# Editing an antibody against an OsmC family peroxiredoxin

The target is an OsmC family peroxiredoxin from Synechococcaceae. Its site combines charged and aromatic helical surfaces with neighboring loops.

Target sequence: MSERTFRFRLRSSHRPPERNTTDLVVEFLSDSGLWEPQQLSLTMPGFRIYLISLLLCQHFYLVANAREKAIPLQEVQADFNVTTSSDWIIASVEGNFGIRLDPGAAPSEDAIAYMQERMKLCPISRNLPETVAKSISLNNLG

Starting antibody Fv: VH: EVKLQESGPSLVKPSQTLSLTCSVTGDSVKNNALSWIRQFPGNRLEYMGFVVSETGKKYNPSLKSRISITRDTSKNQYYLDLNSVTTEDTAVYYCANLSLDYWGQGTTVTVSS VL: DIELTQSPATLSVTPGNSVSISCRASQSVSDENGVNLLFWYQQKSHESPRLLIKYASTLVSGIPSRFSGSGSGTDFTLSINSVETEDLAVYFCQQDRSSPETFGGGTKLEIK

Predicted structure:
Amino acid sequence: MSERTFRFRLRSSHRPPERNTTDLVVEFLSDSGLWEPQQLSLTMPGFRIYLISLLLCQHFYLVANAREKAIPLQEVQADFNVTTSSDWIIASVEGNFGIRLDPGAAPSEDAIAYMQERMKLCPISRNLPETVAKSISLNNLG
Amino acid sequence: EVKLQESGPSLVKPSQTLSLTCSVTGDSVKNNALSWIRQFPGNRLEYMGFVVSETGKKYNPSLKSRISITRDTSKNQYYLDLNSVTTEDTAVYYCANLSLDYWGQGTTVTVSS
Amino acid sequence: DIELTQSPATLSVTPGNSVSISCRASQSVSDENGVNLLFWYQQKSHESPRLLIKYASTLVSGIPSRFSGSGSGTDFTLSINSVETEDLAVYFCQQDRSSPETFGGGTKLEIK
């Protein structure tokens, strides 16, 4: 059994008053052990585009729901890990998101749980088969 | 388990400020963002606003200059202040979590001379 | 503000029969990806509201399976199959698509 692993990381910045996403970077861990910034192109492997779109879908829901609930988001960081079987069937998707807020603006754990639940509503995540182990965590980086 | 309980005066005179407290108890007290909702005679519900952090607040525009929602994290208490009340502010006042899936018992406030 | 209009205002039903309650929004409560930010609550006499259904159709854990929700966009329905006497309550829809959050006017379910 040879499991395949795909690892990404993400960073984005958010500034008042709109808190729109800026300085968005997605990196992929290459076979050589280097984190390579990703630029979407039609020559990329389709599966890589699919995984990047899943990560971005979760990120979008985080940012949109934070804005709706007046959470003063300053920065997002994420580690995104996907495993597949040897025949390329997705087995698990794990998104570990961290947020940094304006100084002195620590949200309650309830607000964190709210955003985490809303991130699971992303349509790409919802279209994954029930057999896929899915997890999304959200933490305040301080 | 988390418990929410509203407290404050049951009778307030017109033109005064209505001040209510929501006390949070239970194992996960640090996990609460708070919403305030009121229910008028005749069952109509109105979402009043929420607080998630010192600067993370939103209020219903219908209440904008009259409402203030604050919190004291050291006491696990959340406060609603509604200025310049009239008889139209007579209602049952609830606090609830951000998702509105866990509500307090409500406290009845009557605004009357 | 998104206005939610519930109908009927009052229902009377014999236990064992089924009912449907309508909620119509003045504008869509679906987000850009088709997620319906529409919720259903039950409020029994002298109690606070209890969440039954989230996102139009997802039943909350611990709520009996005789409750279900359907619809999208502007038109939504709460259905109760085989109504029981404990279902005597007022039922509200609520939207979280646009600030301020708003509630429907309520539908009173009476048991004959």
């Amino acid at each position: 059994m040879s499991e395949r692993t795909f690892r990404f990381r993400l960073r984005s910045s958010h500034r008042p008053p709109e808190r729109n996403t800026t300085d968005l970077v997605v990196e992929f861990l290459s076979d050589s052990g280097l984190w390579e910034p990703q630029q979407l192109s039609l020559t990329m492997p389709g599966f890589r585009i699919y995984l990047i779109s899943l990560l971005l879908c979760q990120h979008f829901y985080l940012v949109a729901n934070a804005r709706e609930k007046a959470i003063p988001l300053q920065e997002v960081q994420a580690d995104f890990n996907v495993t597949t079987s040897s025949d390329w069937i997705i087995a698990s998707v794990e998104g570990n998101f961290g947020i940094r807020l304006d100084p002195g603006a620590a949200p309650s754990e309830d607000a964190i749980a709210y955003m985490q639940e809303r991130m699971k509503l992303c349509p790409i995540s919802r279209n994954l088969p029930e057999t896929v182990a899915k997890s999304i965590s959200l933490n305040n980086l301080g | 388990e988390v418990k929410l309980q509203e407290s404050g005066p049951s009778l307030v005179k017109p033109s005064q400020t209505l001040s209510l407290t929501c006390s949070v108890t239970g194992d996960s007290v640090k996990n609460n963002a708070l919403s305030w909702i009121r229910q008028f005679p005749g069952n109509r519900l109105e979402y009043m606003g929420f607080v998630v952090s010192e600067t993370g607040k939103k209020y219903n525009p219908s209440l904008k200059s009259r409402i203030s929602i604050t919190r004291d994290t050291s006491k696990n208490q959340y406060y609603l202040d509604l200025n310049s009340v009239t008889t139209e502010d007579t209602a049952v006042y609830y606090c609830a979590n951000l998702s509105l899936d866990y509500w307090g018992q409500g406290t009845t406030v009557t605004v009357s001379s | 503000d998104i206005e939610l209009t519930q109908s009927p205002a009052t229902l009377s039903v014999t236990p064992g029969n089924s009912v449907s309650i309508s909620c119509r929004a003045s504008q869509s409560v679906s987000d850009e990806n088709g997620v319906n930010l529409l919720f259903w609550y039950q409020q029994k006499s002298h109690e606070s509201p209890r969440l039954l259904i989230k996102y139009a159709s997802t039943l909350v854990s611990g709520i009996p399976s005789r409750f279900s929700g359907s619809g999208s966009g502007t038109d939504f329905t709460l259905s109760i199959n085989s109504v029981e006497t404990e279902d005597l309550a007022v039922y509200f829809c609520q939207q979280d698509r646009s600030s301020p959050e708003t509630f429907g006017g309520g539908t009173k379910l009476e048991i004959k």

Binder residues carry VH or VL and are numbered sequentially along each chain; unprefixed residues are the target's. All structures and binding effects are computational predictions, not measurements. Each mutant is made from, and compared with, the best design so far.

## VH Asn97Arg

VH Asn97, in CDR-H3, grazes Asp110. What affinity change is expected from arginine?

Result: A decrease. No reliable pose emerges, leaving the cause unclear despite the complementary charges.

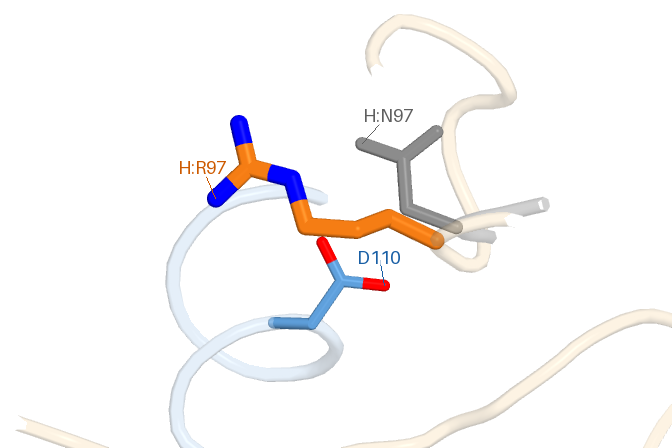
VH Asn97Arg beside Asp110, with the old side chain gray, the new one orange and target residues blue. The close-ups each come from a single predicted structure, whose polar contacts are dashed; a bond that most other predictions lack is treated as absent in the text.

## VL Asn33Arg

VL Asn33, in CDR-L1, hydrogen-bonds to Tyr61 and rests against it and Pro123. How does arginine affect predicted binding?

Result: Negatively. The pose becomes uncertain; perhaps this spot cannot accommodate a long, positive side chain.

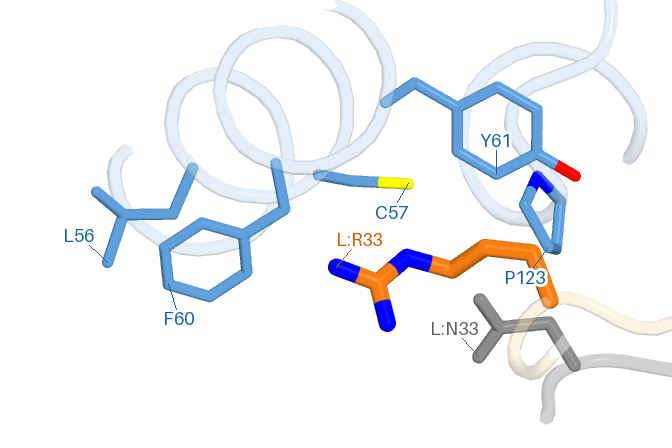
VL Asn33Arg near Phe60, Tyr61 and Pro123.

## VH Val52Thr and Lys57Pro

In CDR-H2, VH Val52 lies against Ile71 and Ala111, while VH Lys57 brushes Ala70. What are threonine and proline likely to do to binding?

Result: Likely diminish it greatly. The antibody cannot be placed confidently, and this mutant alone cannot separate the edits.

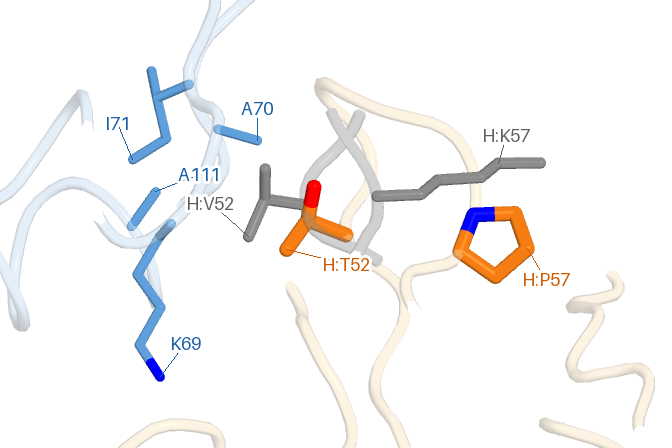
VH Val52Thr and Lys57Pro with Lys69, Ala70, Ile71 and Ala111.

## VL Lys54Arg and Tyr55Ser

Framework residue VL Lys54 forms a salt bridge with Glu117. VL Tyr55, in CDR-L2, hydrogen-bonds to Arg118 and covers it and Leu121. What affinity change is expected from arginine and serine?

Result: A large decrease, with no dependable pose. Arginine preserves the charge, so losing the aromatic ring is the likelier cause, though neither edit is isolated.

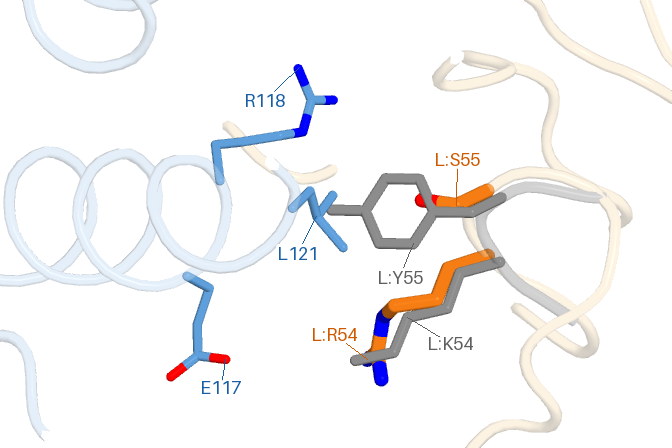
VL Lys54Arg and Tyr55Ser with Glu117, Arg118 and Leu121.

## VL Leu37Ala

VL Leu37, in CDR-L1, only skims Arg118. How does alanine affect predicted binding?

Result: Negatively, and the pose is unresolved. So light a contact hardly explains this; leucine's bulk may support the surrounding loop.

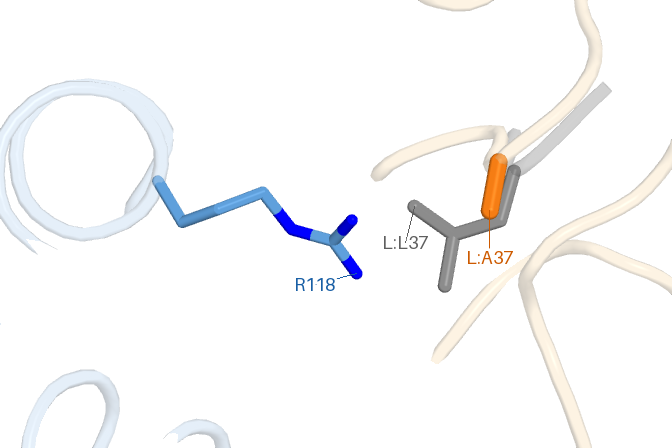
VL Leu37Ala beside Arg118.

## VH Leu98Pro

VH Leu98, in CDR-H3, nestles against Lys69, Ala111 and Tyr114, and its backbone hydrogen-bonds to Asp110. What is proline likely to do to binding?

Result: Likely diminish it greatly. No trustworthy pose remains. Proline has less reach, lacks an amide hydrogen and constrains the backbone, any of which could matter.

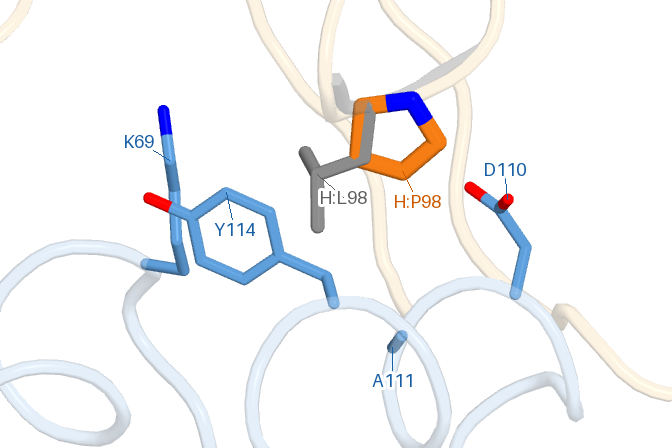
VH Leu98Pro, laid onto the earlier design's pose, with Lys69, Asp110, Ala111 and Tyr114.

## VH Val52Thr

VH Val52 makes nonpolar contact with Ile71 and Ala111. What affinity change is expected from threonine alone?

Result: An increase, and this becomes the best design so far. Threonine hydrogen-bonds to the backbone of Lys69 and Ala70 and packs against Lys69 and Ile71, although VH Ser53 loses its packing on Ala105. A hydroxyl on a valine-sized residue apparently suits this exposed backbone. That implicates VH Lys57Pro in the earlier pair's decline.

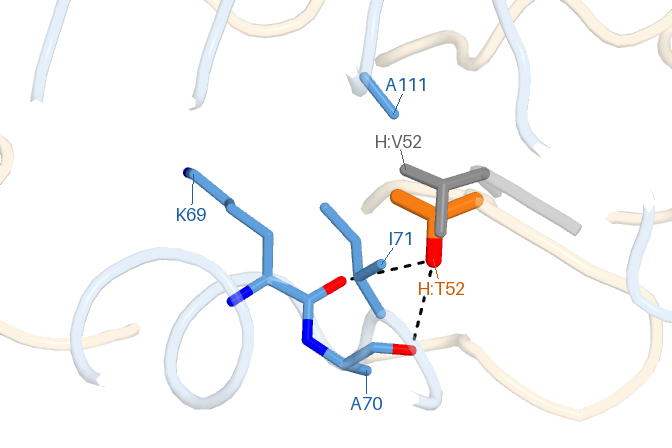
VH Val52Thr with Lys69, Ala70, Ile71 and Ala111.

## VH Thr52Val and VL Asn33Asp

VH Thr52 bonds to the Lys69 and Ala70 backbone; VL Asn33 bonds to Tyr61 and touches Pro123. How do valine and aspartate affect predicted binding?

Result: Negatively, so VH Thr52 stays. Aspartate retains both contacts, while valine only packs against Ile71. The lost backbone bonds are the probable cost, though aspartate's charge may contribute.

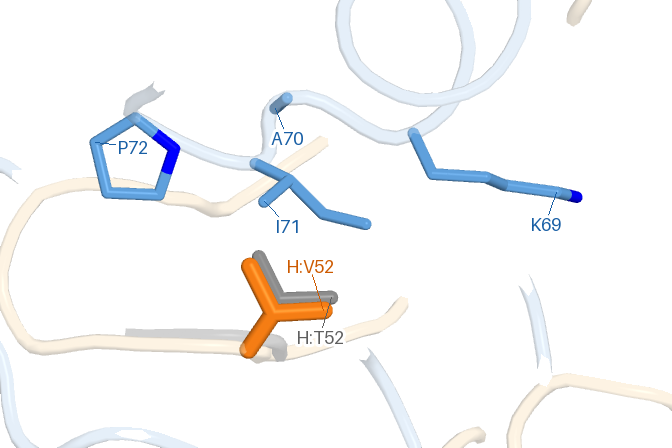
VH Thr52Val with Lys69, Ala70, Ile71 and Pro72.

## VH Asn32Ile and Ser53Met

VH Asn32, in CDR-H1, grazes Ser108 and Asp110; VH Ser53, in CDR-H2, brushes Ala70 and Pro72. What are isoleucine and methionine likely to do to binding?

Result: Likely enhance it, and both edits carry forward. Isoleucine remains marginal, but methionine reaches Pro72, Leu101, Ala105, Ala106 and Pro107. Filling this nonpolar patch plausibly helps, although neither edit is tested alone. Backbone bonds also shift: Ser108 trades VH Asn31 and Ala33 for VH Thr52, and Asp110 trades VH Leu98 for VH Ala33.

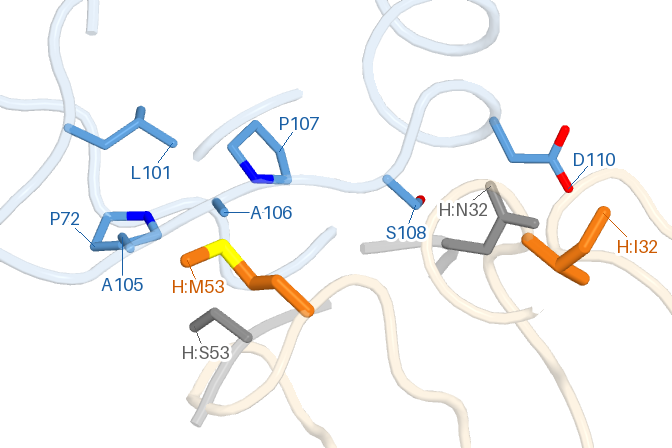
VH Asn32Ile and Ser53Met with Pro72, Leu101, Ala105, Ala106, Pro107, Ser108 and Asp110.

## VL Glu32Asp and Asp96Ala

VL Glu32, in CDR-L1, skims Phe60. VL Asp96, in CDR-L3, forms salt bridges with Lys69 and Arg118 and hydrogen-bonds to Tyr114. What affinity change is expected from aspartate and alanine, respectively?

Result: A decrease. Neither replacement holds a steady contact, and VL Tyr55 loses its bond to Arg118. VL Asp31 picks up a salt bridge to Arg118, but this probably cannot replace a carboxylate between two positive residues.

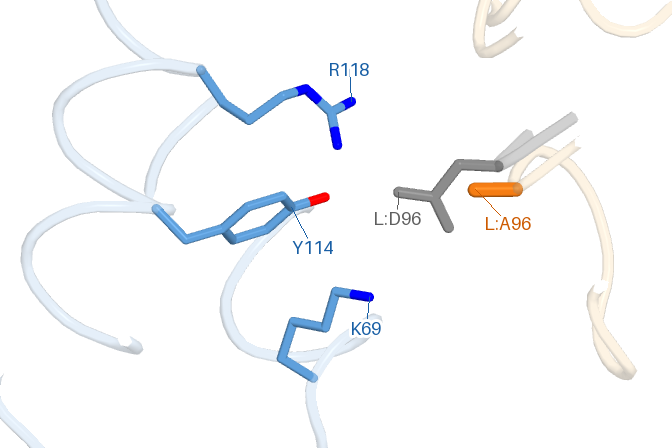
VL Asp96Ala with Lys69, Tyr114 and Arg118.

## VH Asn97Arg and VL Leu37Tyr

VH Asn97 lightly touches Asp110, and VL Leu37 grazes Arg118 and Leu121. How do arginine and tyrosine affect predicted binding?

Result: Positively, and both edits are kept. Arginine forms a salt bridge with Asp110, which loses its bond to VH Tyr102. Tyrosine lies against Arg118, a favorable neighbor for aromatic rings. Arginine alone fared worse in the starting design, so tyrosine or the intervening edits may make the difference.

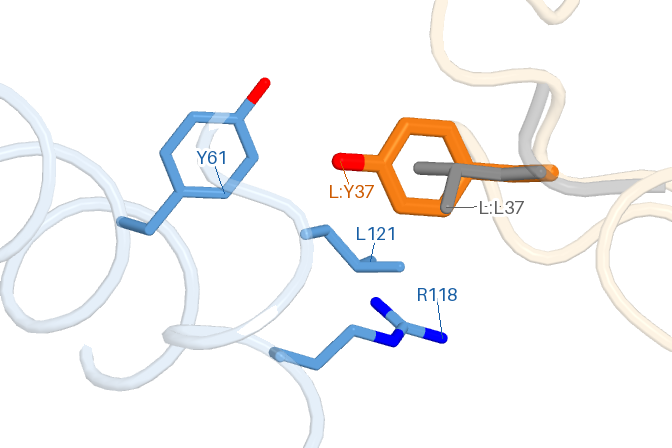
VL Leu37Tyr with Tyr61, Arg118 and Leu121.

## VL Tyr55Arg and Ser99Gly

VL Tyr55 bonds to Arg118 and covers it and Leu121. VL Ser99, in CDR-L3, bonds to Glu68 through backbone and side chain. What are arginine and glycine likely to do to binding?

Result: Likely diminish it greatly. Arginine retains only the Leu121 contact, and glycine only the backbone bond. Replacing a ring with positive charge beside Arg118 is a plausible cause, though the lost serine hydroxyl may also matter.

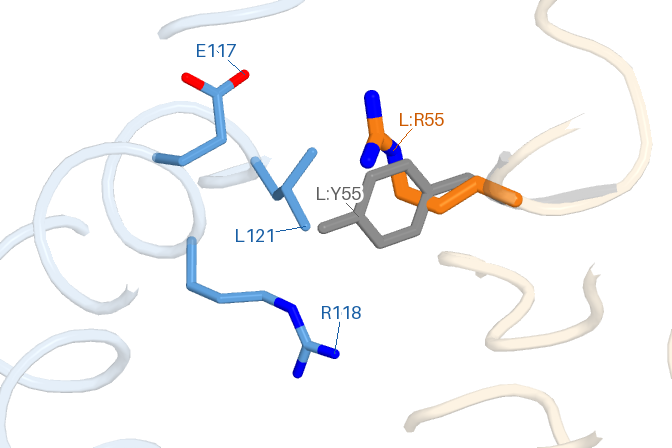
VL Tyr55Arg with Glu117, Arg118 and Leu121.

## VH Arg97Asn and VL Asn33Gly

VH Arg97 pairs with Asp110; VL Asn33 bonds to Tyr61 and touches Pro123. What affinity change is expected from asparagine and glycine?

Result: None to speak of, and neither edit is adopted. The salt bridge disappears, but VH Tyr102 regains Asp110. Glycine gives up the old contacts and bonds to Arg126 through its backbone. These exchanges may compensate, suggesting neither previous side chain is essential.

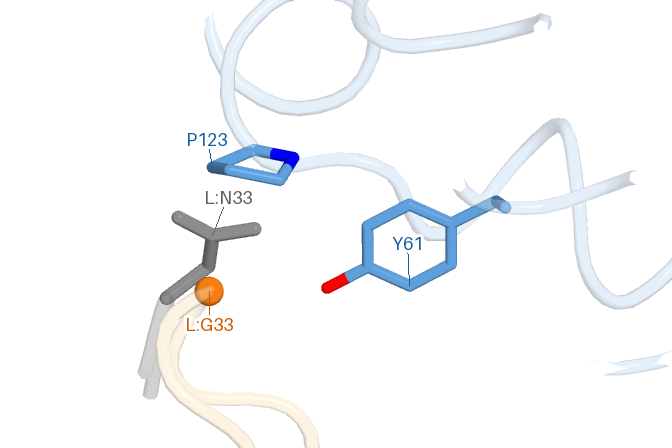
VL Asn33Gly with Tyr61 and Pro123.

## VH Ser99Asn

VH Ser99, in CDR-H3, brushes Tyr114. How is predicted binding affected by asparagine?

Result: It isn't, really, so serine stays. Asparagine only skims Tyr114 and Glu117, while VL Asp96 loses its bond to Tyr114. This position seems too peripheral for a modest polar swap to matter.

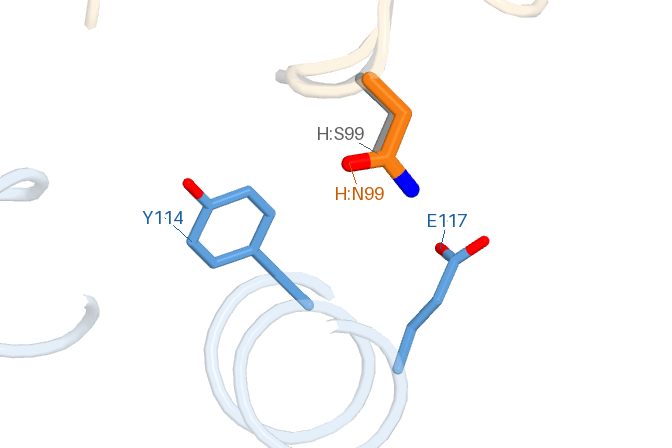
VH Ser99Asn with Tyr114 and Glu117.

## VH Thr55Asp

VH Thr55, in CDR-H2, grazes Ala70, Pro72 and Ala105. What is aspartate likely to do to binding?

Result: Likely diminish it. Aspartate finds no lasting contact, and CDR-H1 shifts, with VH Asn31 losing its hold on Glu109. A carboxylate probably fits poorly beside these nonpolar residues.

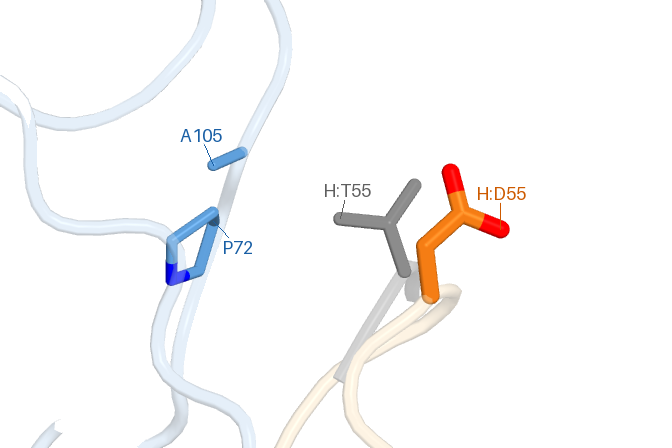
VH Thr55Asp with Pro72 and Ala105.

## What this target wants

The best design overall combines VH Asn32Ile, Val52Thr, Ser53Met and Asn97Arg with VL Leu37Tyr. Its modelled interface is confident, and its predicted binding is far better than the starting design's.

Final sequence: VH: EVKLQESGPSLVKPSQTLSLTCSVTGDSVKNIALSWIRQFPGNRLEYMGFVTMETGKKYNPSLKSRISITRDTSKNQYYLDLNSVTTEDTAVYYCARLSLDYWGQGTTVTVSS VL: DIELTQSPATLSVTPGNSVSISCRASQSVSDENGVNYLFWYQQKSHESPRLLIKYASTLVSGIPSRFSGSGSGTDFTLSINSVETEDLAVYFCQQDRSSPETFGGGTKLEIK

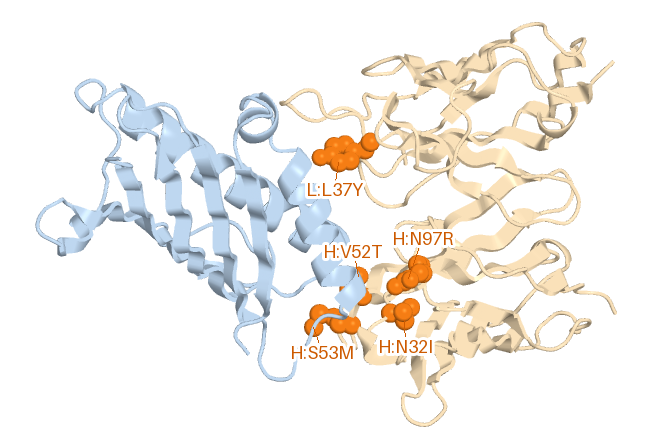
The final complex, with the target pale blue, the binder pale orange and side chains that differ from the start as orange spheres.

On VH, the predictions favor a small hydroxyl side chain at 52 for the backbone near Lys69, and leucine at 98 against Lys69 and Tyr114. Methionine at 53 appears to suit the nonpolar patch around Pro72 and Leu101. Arginine at 97 can pair with Asp110, but seems dispensable and dependent on context.

On VL, they favor tyrosines at 37 and 55 against Arg118, and aspartate at 96 between Lys69 and Arg118. This evidence, like that for methionine, comes from paired edits. VL Lys54 and Glu101 supply further salt bridges, to Glu117 and Lys69 respectively.

The predictions discourage proline at VH 57 or 98, aspartate at VH 55, arginine at VL 33 and alanine at VL 37. They also argue against giving up the ring at VL 55 or the negative charge at VL 96.